Designing a minibinder against a Trametes YCII-related protein

A proline set within a helical stretch, where prolines are uncommon, is the most distinctive residue of this site on a YCII-related domain-containing protein from Trametes. Nothing was tested at the bench: all structures and effects on binding were computed.

Target sequence: MSASTPTLNLFHVYAVDKPDSQRTKHAAQHLAQNTPHFQSGVIRLGGALLPADTKSTDPDATTKLNGSFIIVQAESIDVVWGLIKKDVFYTSGEVWDLEKIFVTPVFIPLKEAKFY

Starting binder, 64 residues: MVSLFIIERRGERFYVAYVRDGDTSVLVIVRDGDNEPVARFDDANLSPREALRRAVRAVRELLR

Each design was made from the incumbent, the best binder up to that point, and compared with it. Swapped residues always belong to the binder.

Design 1. D34→Q removed a negative charge from a loop. The starting binder could not be placed reliably on the target, so D34 had no known partners. The variant was predicted to bind less avidly than the incumbent and was dropped. Its placement was also uncertain, leaving no contacts to explain the loss.

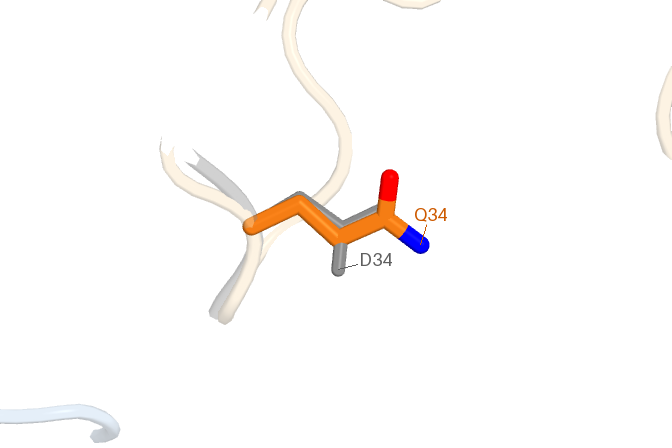
D34→Q with the old binder laid onto the new pose, old side chain gray and new orange; target residues, blue in these close-ups, are too distant to be drawn. Each close-up shows one of several predicted models, with close polar atoms joined by dashes; the description keeps to bonds found in a majority of the models.

Design 2. F5→H put a smaller, more polar ring on strand 1 of the still unplaced binder. The swap was predicted to stabilize the complex greatly, and this design became the incumbent. The binder now had a defined pose, yet H5 made no lasting contact with the target. The benefit may have been indirect, perhaps through how the sheet presented its other side chains.

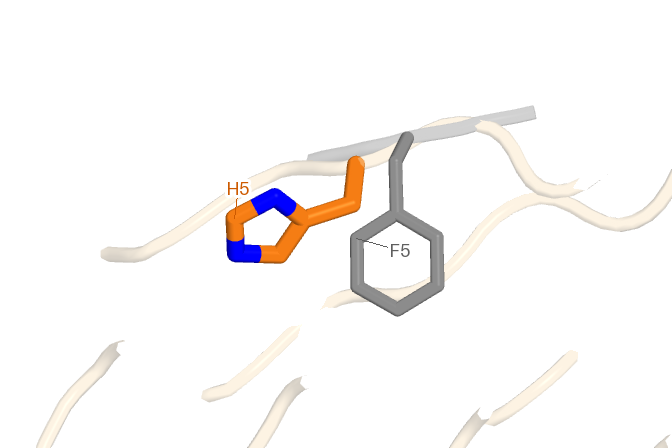
F5→H, with no target residue near enough to show.

Design 3. L4→T + V30→I changed strands 1 and 3. L4 had grazed target L31 and T35, and V30 had rested on target A32. The expected effect on affinity was beneficial, and both swaps were kept. T4 still only grazed the same residues, while I30 reached target Q33 as well as A32. Elsewhere, binder V19 gained contact with target A27, and binder N35 lost a backbone hydrogen bond to target Q29 but gained a bond to the backbone of target K86. Isoleucine's extra carbon plausibly improved the fit, though neither swap was tested alone.

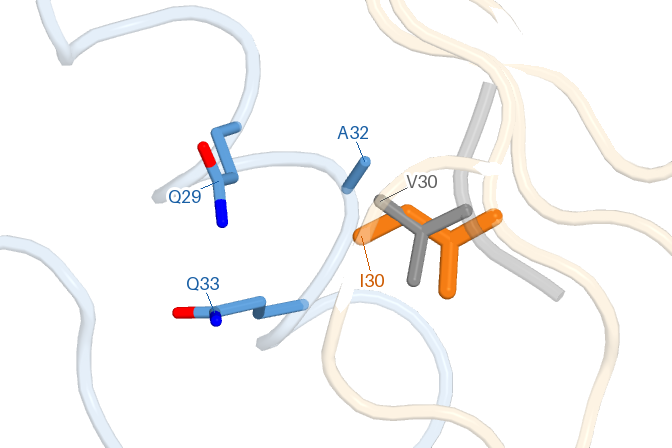
V30→I beside target Q29, A32 and Q33.

Design 4. Y15→S + A17→D + V26→T + P37→N made the binder's face more polar. On strand 2, Y15 had covered target A32, T35 and P36, and A17 had nestled against target A28, L31 and A32. V26 on strand 3 had met target A28, and loop residue P37 target Q29. The variant was predicted to bind far less avidly, and the incumbent stayed. No dependable pose remained. Losing a broad ring and placing a charge against nonpolar side chains were both plausible causes.

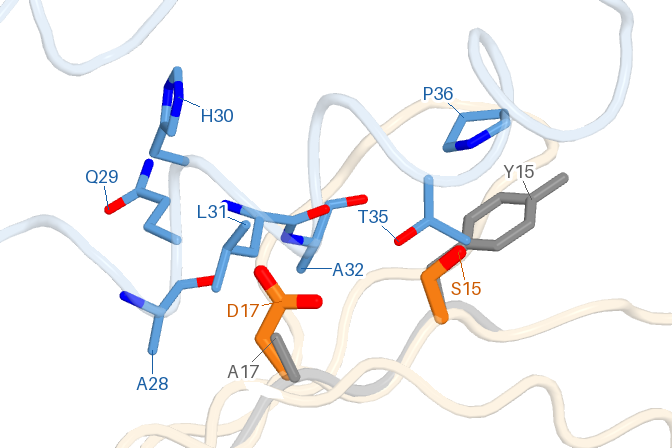
A17→D and Y15→S laid onto the earlier design's pose, with target A28, Q29, H30, L31, A32, T35 and P36.

Design 5. A17→V + D21→P + V26→N + E36→N altered A17, against target A28, L31 and A32; D21, against target T24; V26, against target A28; and E36, which brushed target Q29. The set was predicted to destabilize the complex severely and was discarded. The binder could no longer be placed. Valine may have been too bulky for position 17, and proline, lacking a backbone NH, could have disrupted strand 2.

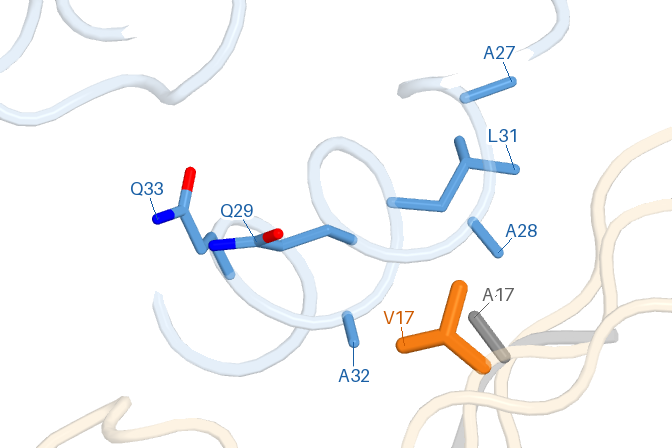
A17→V laid onto the earlier design's pose, among target A27, A28, Q29, L31, A32 and Q33.

Design 6. V2→F + I6→L + V19→G + P37→V reshaped nonpolar contacts. V2 had leaned on target L31, I6 on target T35 and Q39, V19 on target A27 and A28, and P37 on target Q29. The computed effect on affinity was strongly detrimental, so none was kept. The pose became uncertain. Glycine removed a contacting side chain and generally weakens strands, while phenylalanine may have crowded target L31, but the blame could not be apportioned.

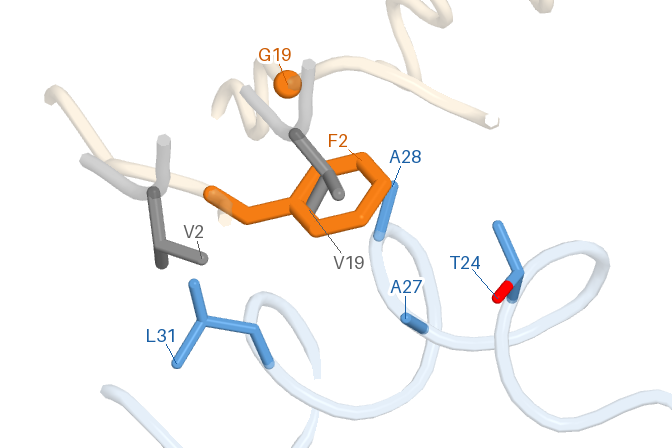
V2→F and V19→G with target T24, A27, A28 and L31.

Design 7. The swaps were T4→W + D21→N + V28→T + N35→Y. T4 had lightly touched target L31 and T35, D21 had met target T24, and V28 had lain over target A28 and Q29. Loop residue N35 had hydrogen-bonded to target Q33 through both backbone and side chain, and had rested against target K86, bonding to its backbone. The variant was expected to bind much less avidly and was set aside. It had no trustworthy pose. Tyrosine probably could not reproduce the compact amide's bonds, although the other swaps may have contributed.

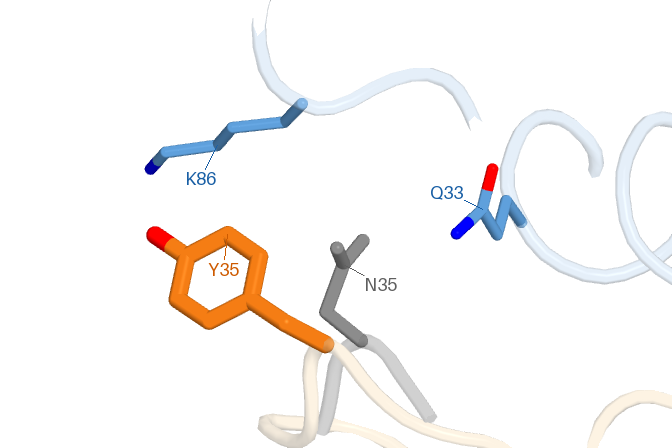
N35→Y laid onto the earlier design's pose, near target Q33 and K86.

Design 8. V2→I + V26→T replaced the valines touching target L31 and A28, respectively. The pair was predicted to leave the complex about as stable as before, and the incumbent stood. I2 and T26 kept those same partners. Threonine has nearly the shape of valine, which probably explained its fit and suggested that V26→T had not been the main problem in design 4.

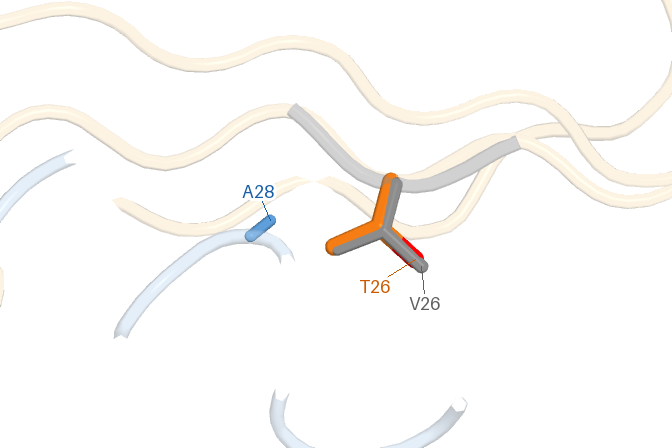
V26→T next to target A28.

Design 9. S3→A removed a hydroxyl from a strand 1 residue that had no persistent target partner. The predicted effect on affinity was detrimental, and serine stayed. A3 had no such partner either, so the contacts did not explain the result.

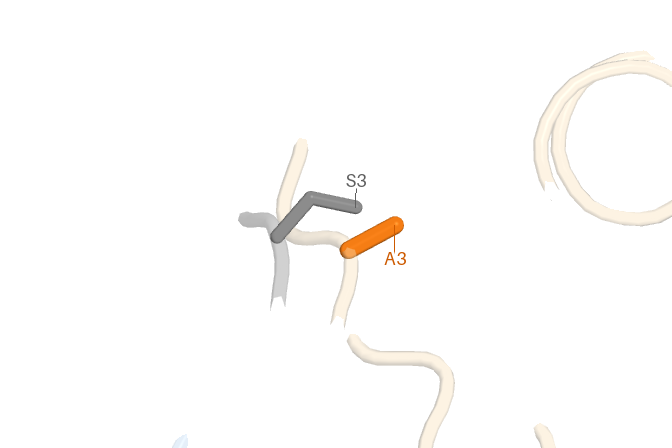
S3→A, with no target residue within drawing distance.

Design 10. V2→I + S25→A + A44→P + P48→E combined a change at V2, which touched target L31, with changes in strand 3, a loop and the helix, all off the interface. The variant was predicted to bind more avidly and became the incumbent with all four swaps. I2 still lay against target L31, and the others stayed out of contact. Since V2→I had brought no evident gain in design 8, the remote swaps may have helped, perhaps by steadying the fold.

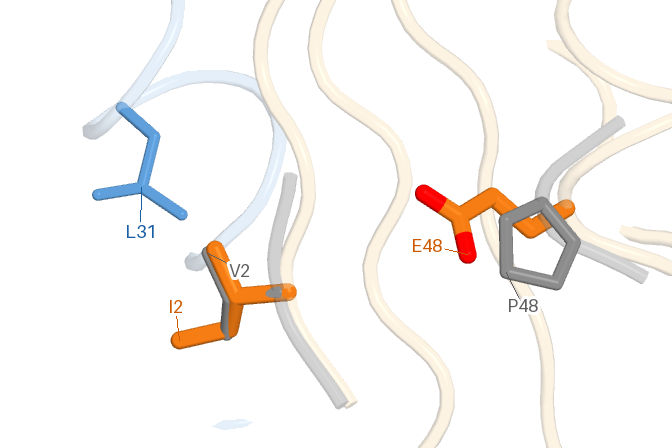
V2→I and P48→E, with target L31.

Design 11. S3→A + I29→V trimmed residues on strands 1 and 3, neither in regular contact with the target. The pair was predicted to destabilize the complex and was not adopted. No new contacts appeared at either position. The loss echoed design 9, so S3→A may have been enough to cause it.

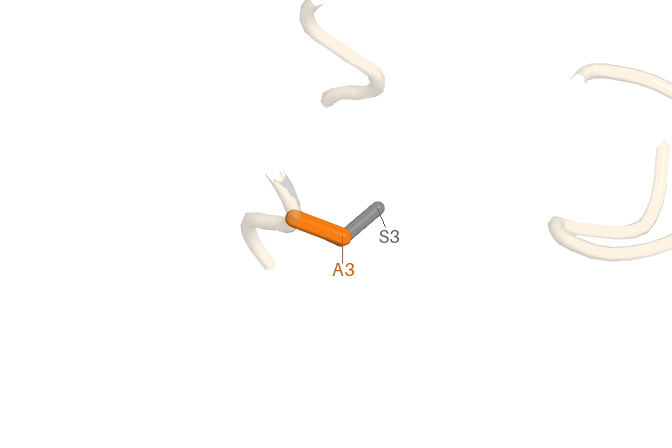
S3→A, without any target residue close enough to draw.

Design 12. V56→R introduced a positive charge at a helix position that did not engage the target. Essentially no effect on affinity was expected, and the incumbent was retained. R56 found no partner on the target, which probably explained the indifference.

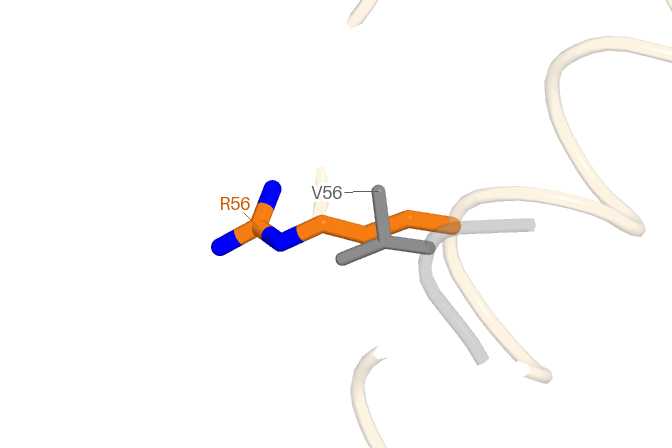
V56→R, with the target too distant to appear.

Design 13. N45→D + V56→R placed opposite charges in a loop and the helix, both outside the interface. The variant was predicted to bind about as well as the incumbent, which stayed. Neither new side chain engaged the target, and these positions seemed to tolerate charge.

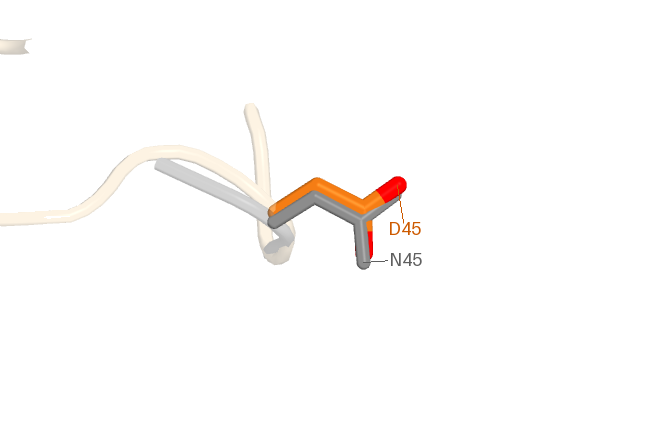
N45→D, with no target residue nearby to draw.

Design 14. E36→D + L62→I shortened a loop side chain that skimmed target Q29 and reshaped a helix residue away from the target. In the model the complex was left essentially unchanged, and neither swap was carried forward. D36 still skimmed Q29, and I62 remained out of contact. So marginal a contact apparently did not depend on the acid's length.

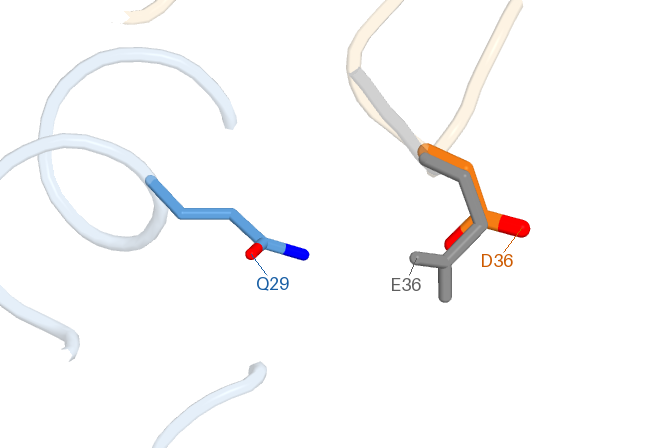
E36→D near target Q29.

Design 15. I6→T + V28→E put polar groups where I6 had rested on target T35 and Q39, and V28 on target A28 and Q29. The predicted effect on affinity was strongly detrimental, and the pair was rejected. T6 formed a hydrogen bond to Q39 but lost the nonpolar contacts, while E28 kept valine's partners. The new bond probably could not repay the lost packing, the cost of shielding a carboxylate from water, or both.

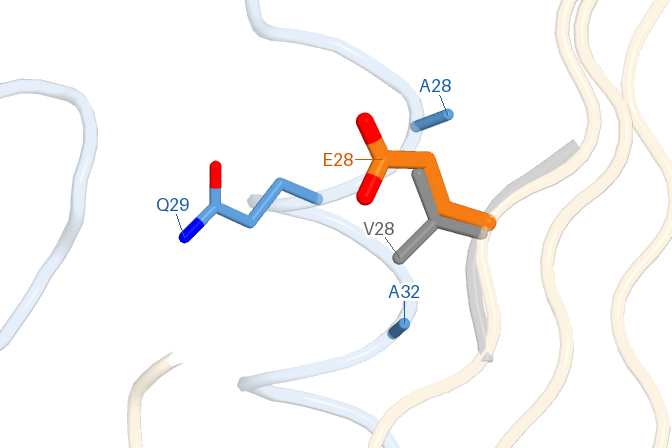
V28→E against target A28, Q29 and A32.

Design 16. V28→T + P37→D changed the valine over target A28 and Q29 and the proline against Q29. The variant was predicted to bind far less avidly, so the incumbent held. T28 retained only A28, and D37 scarcely reached Q29. Both swaps thus loosened the hold on that glutamine, whose carbon chain probably suited nonpolar neighbors; losing proline may also have made the loop more flexible.

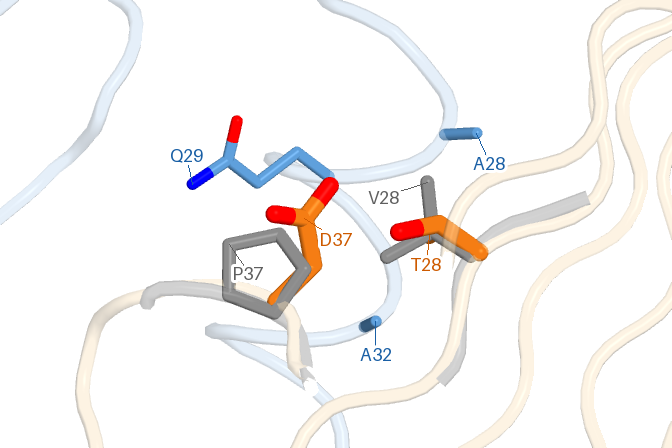
V28→T and P37→D with target A28, Q29 and A32.

Design 17. I6→F + V19→A + D21→F + I30→A enlarged two side chains and shrank two. I6 had contacted target T35 and Q39, V19 target A27 and A28, and I30 target A32 and Q33. D21 now hydrogen-bonded to target T24 as well as touching it. The set was predicted to destabilize the complex greatly and was dropped. No reliable placement survived. The alanines probably left gaps, and phenylalanine could not supply D21's side-chain bonding.

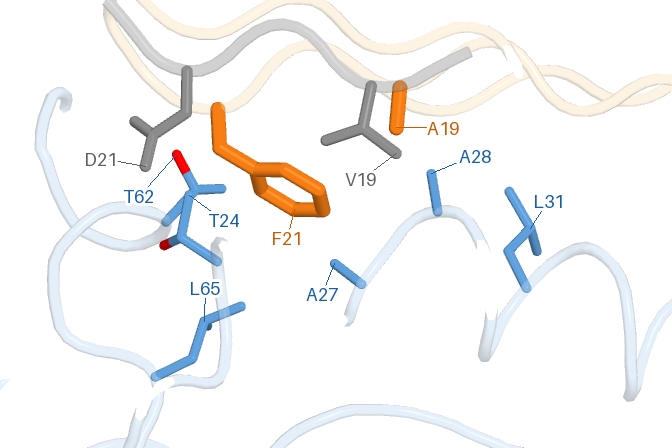
D21→F and V19→A with target T24, A27, A28, L31, T62 and L65.

Design 18. V26→M + I30→Y put larger side chains on strand 3, where V26 had met target A28 and I30 target A32 and Q33. The expected effect on affinity was sharply detrimental, and the incumbent remained. The pose could not be established. Either side chain may have been too long to let the sheet lie close against the helix.

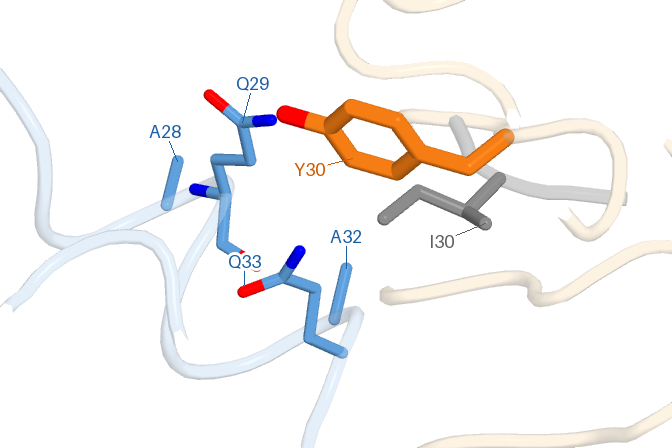
I30→Y near target A28, Q29, A32 and Q33.

The best binder overall was design 10, carrying V2→I + L4→T + F5→H + S25→A + V30→I + A44→P + P48→E. It had a confidently modelled interface and was predicted to bind far better than the start.

Final sequence: MISTHIIERRGERFYVAYVRDGDTAVLVIIRDGDNEPVARFDDPNLSEREALRRAVRAVRELLR

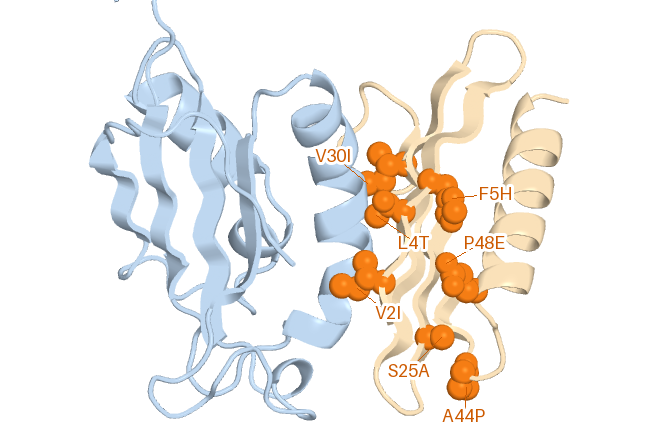
The final complex, target pale blue and binder pale orange, with side chains that differ from the start as orange spheres.

The predictions favored a closely fitted, mostly nonpolar sheet laid over the target's alanine-rich helix. At its center, small A17 faced target A28, L31 and A32, surrounded by the branched side chains of V19, V26, V28 and I30. I2 met target L31, I6 met T35 and Q39, and the ring of Y15 covered A32, T35 and the distinctive P36. Binder P37 supported target Q29. Hydrogen bonds secured the margins: binder D21 to target T24, N35 to Q33 and the K86 backbone, and R40 to the K25 backbone.

The predictions also favored histidine over phenylalanine at binder position 5 and serine over alanine at 3, for reasons the contacts did not reveal. They tolerated threonine at 26, aspartate at 36 and charges at remote positions 45 and 56. They disfavored designs with polar residues at 6, 15 or 28, anything larger than alanine at 17, shrunken side chains at 19 or 30, aromatic rings at 2, 4, 6 or 30, or replacements for D21, N35 or P37. Those swaps all came in combinations, so the evidence for preserving the fitted face as a whole was stronger than that for any single position.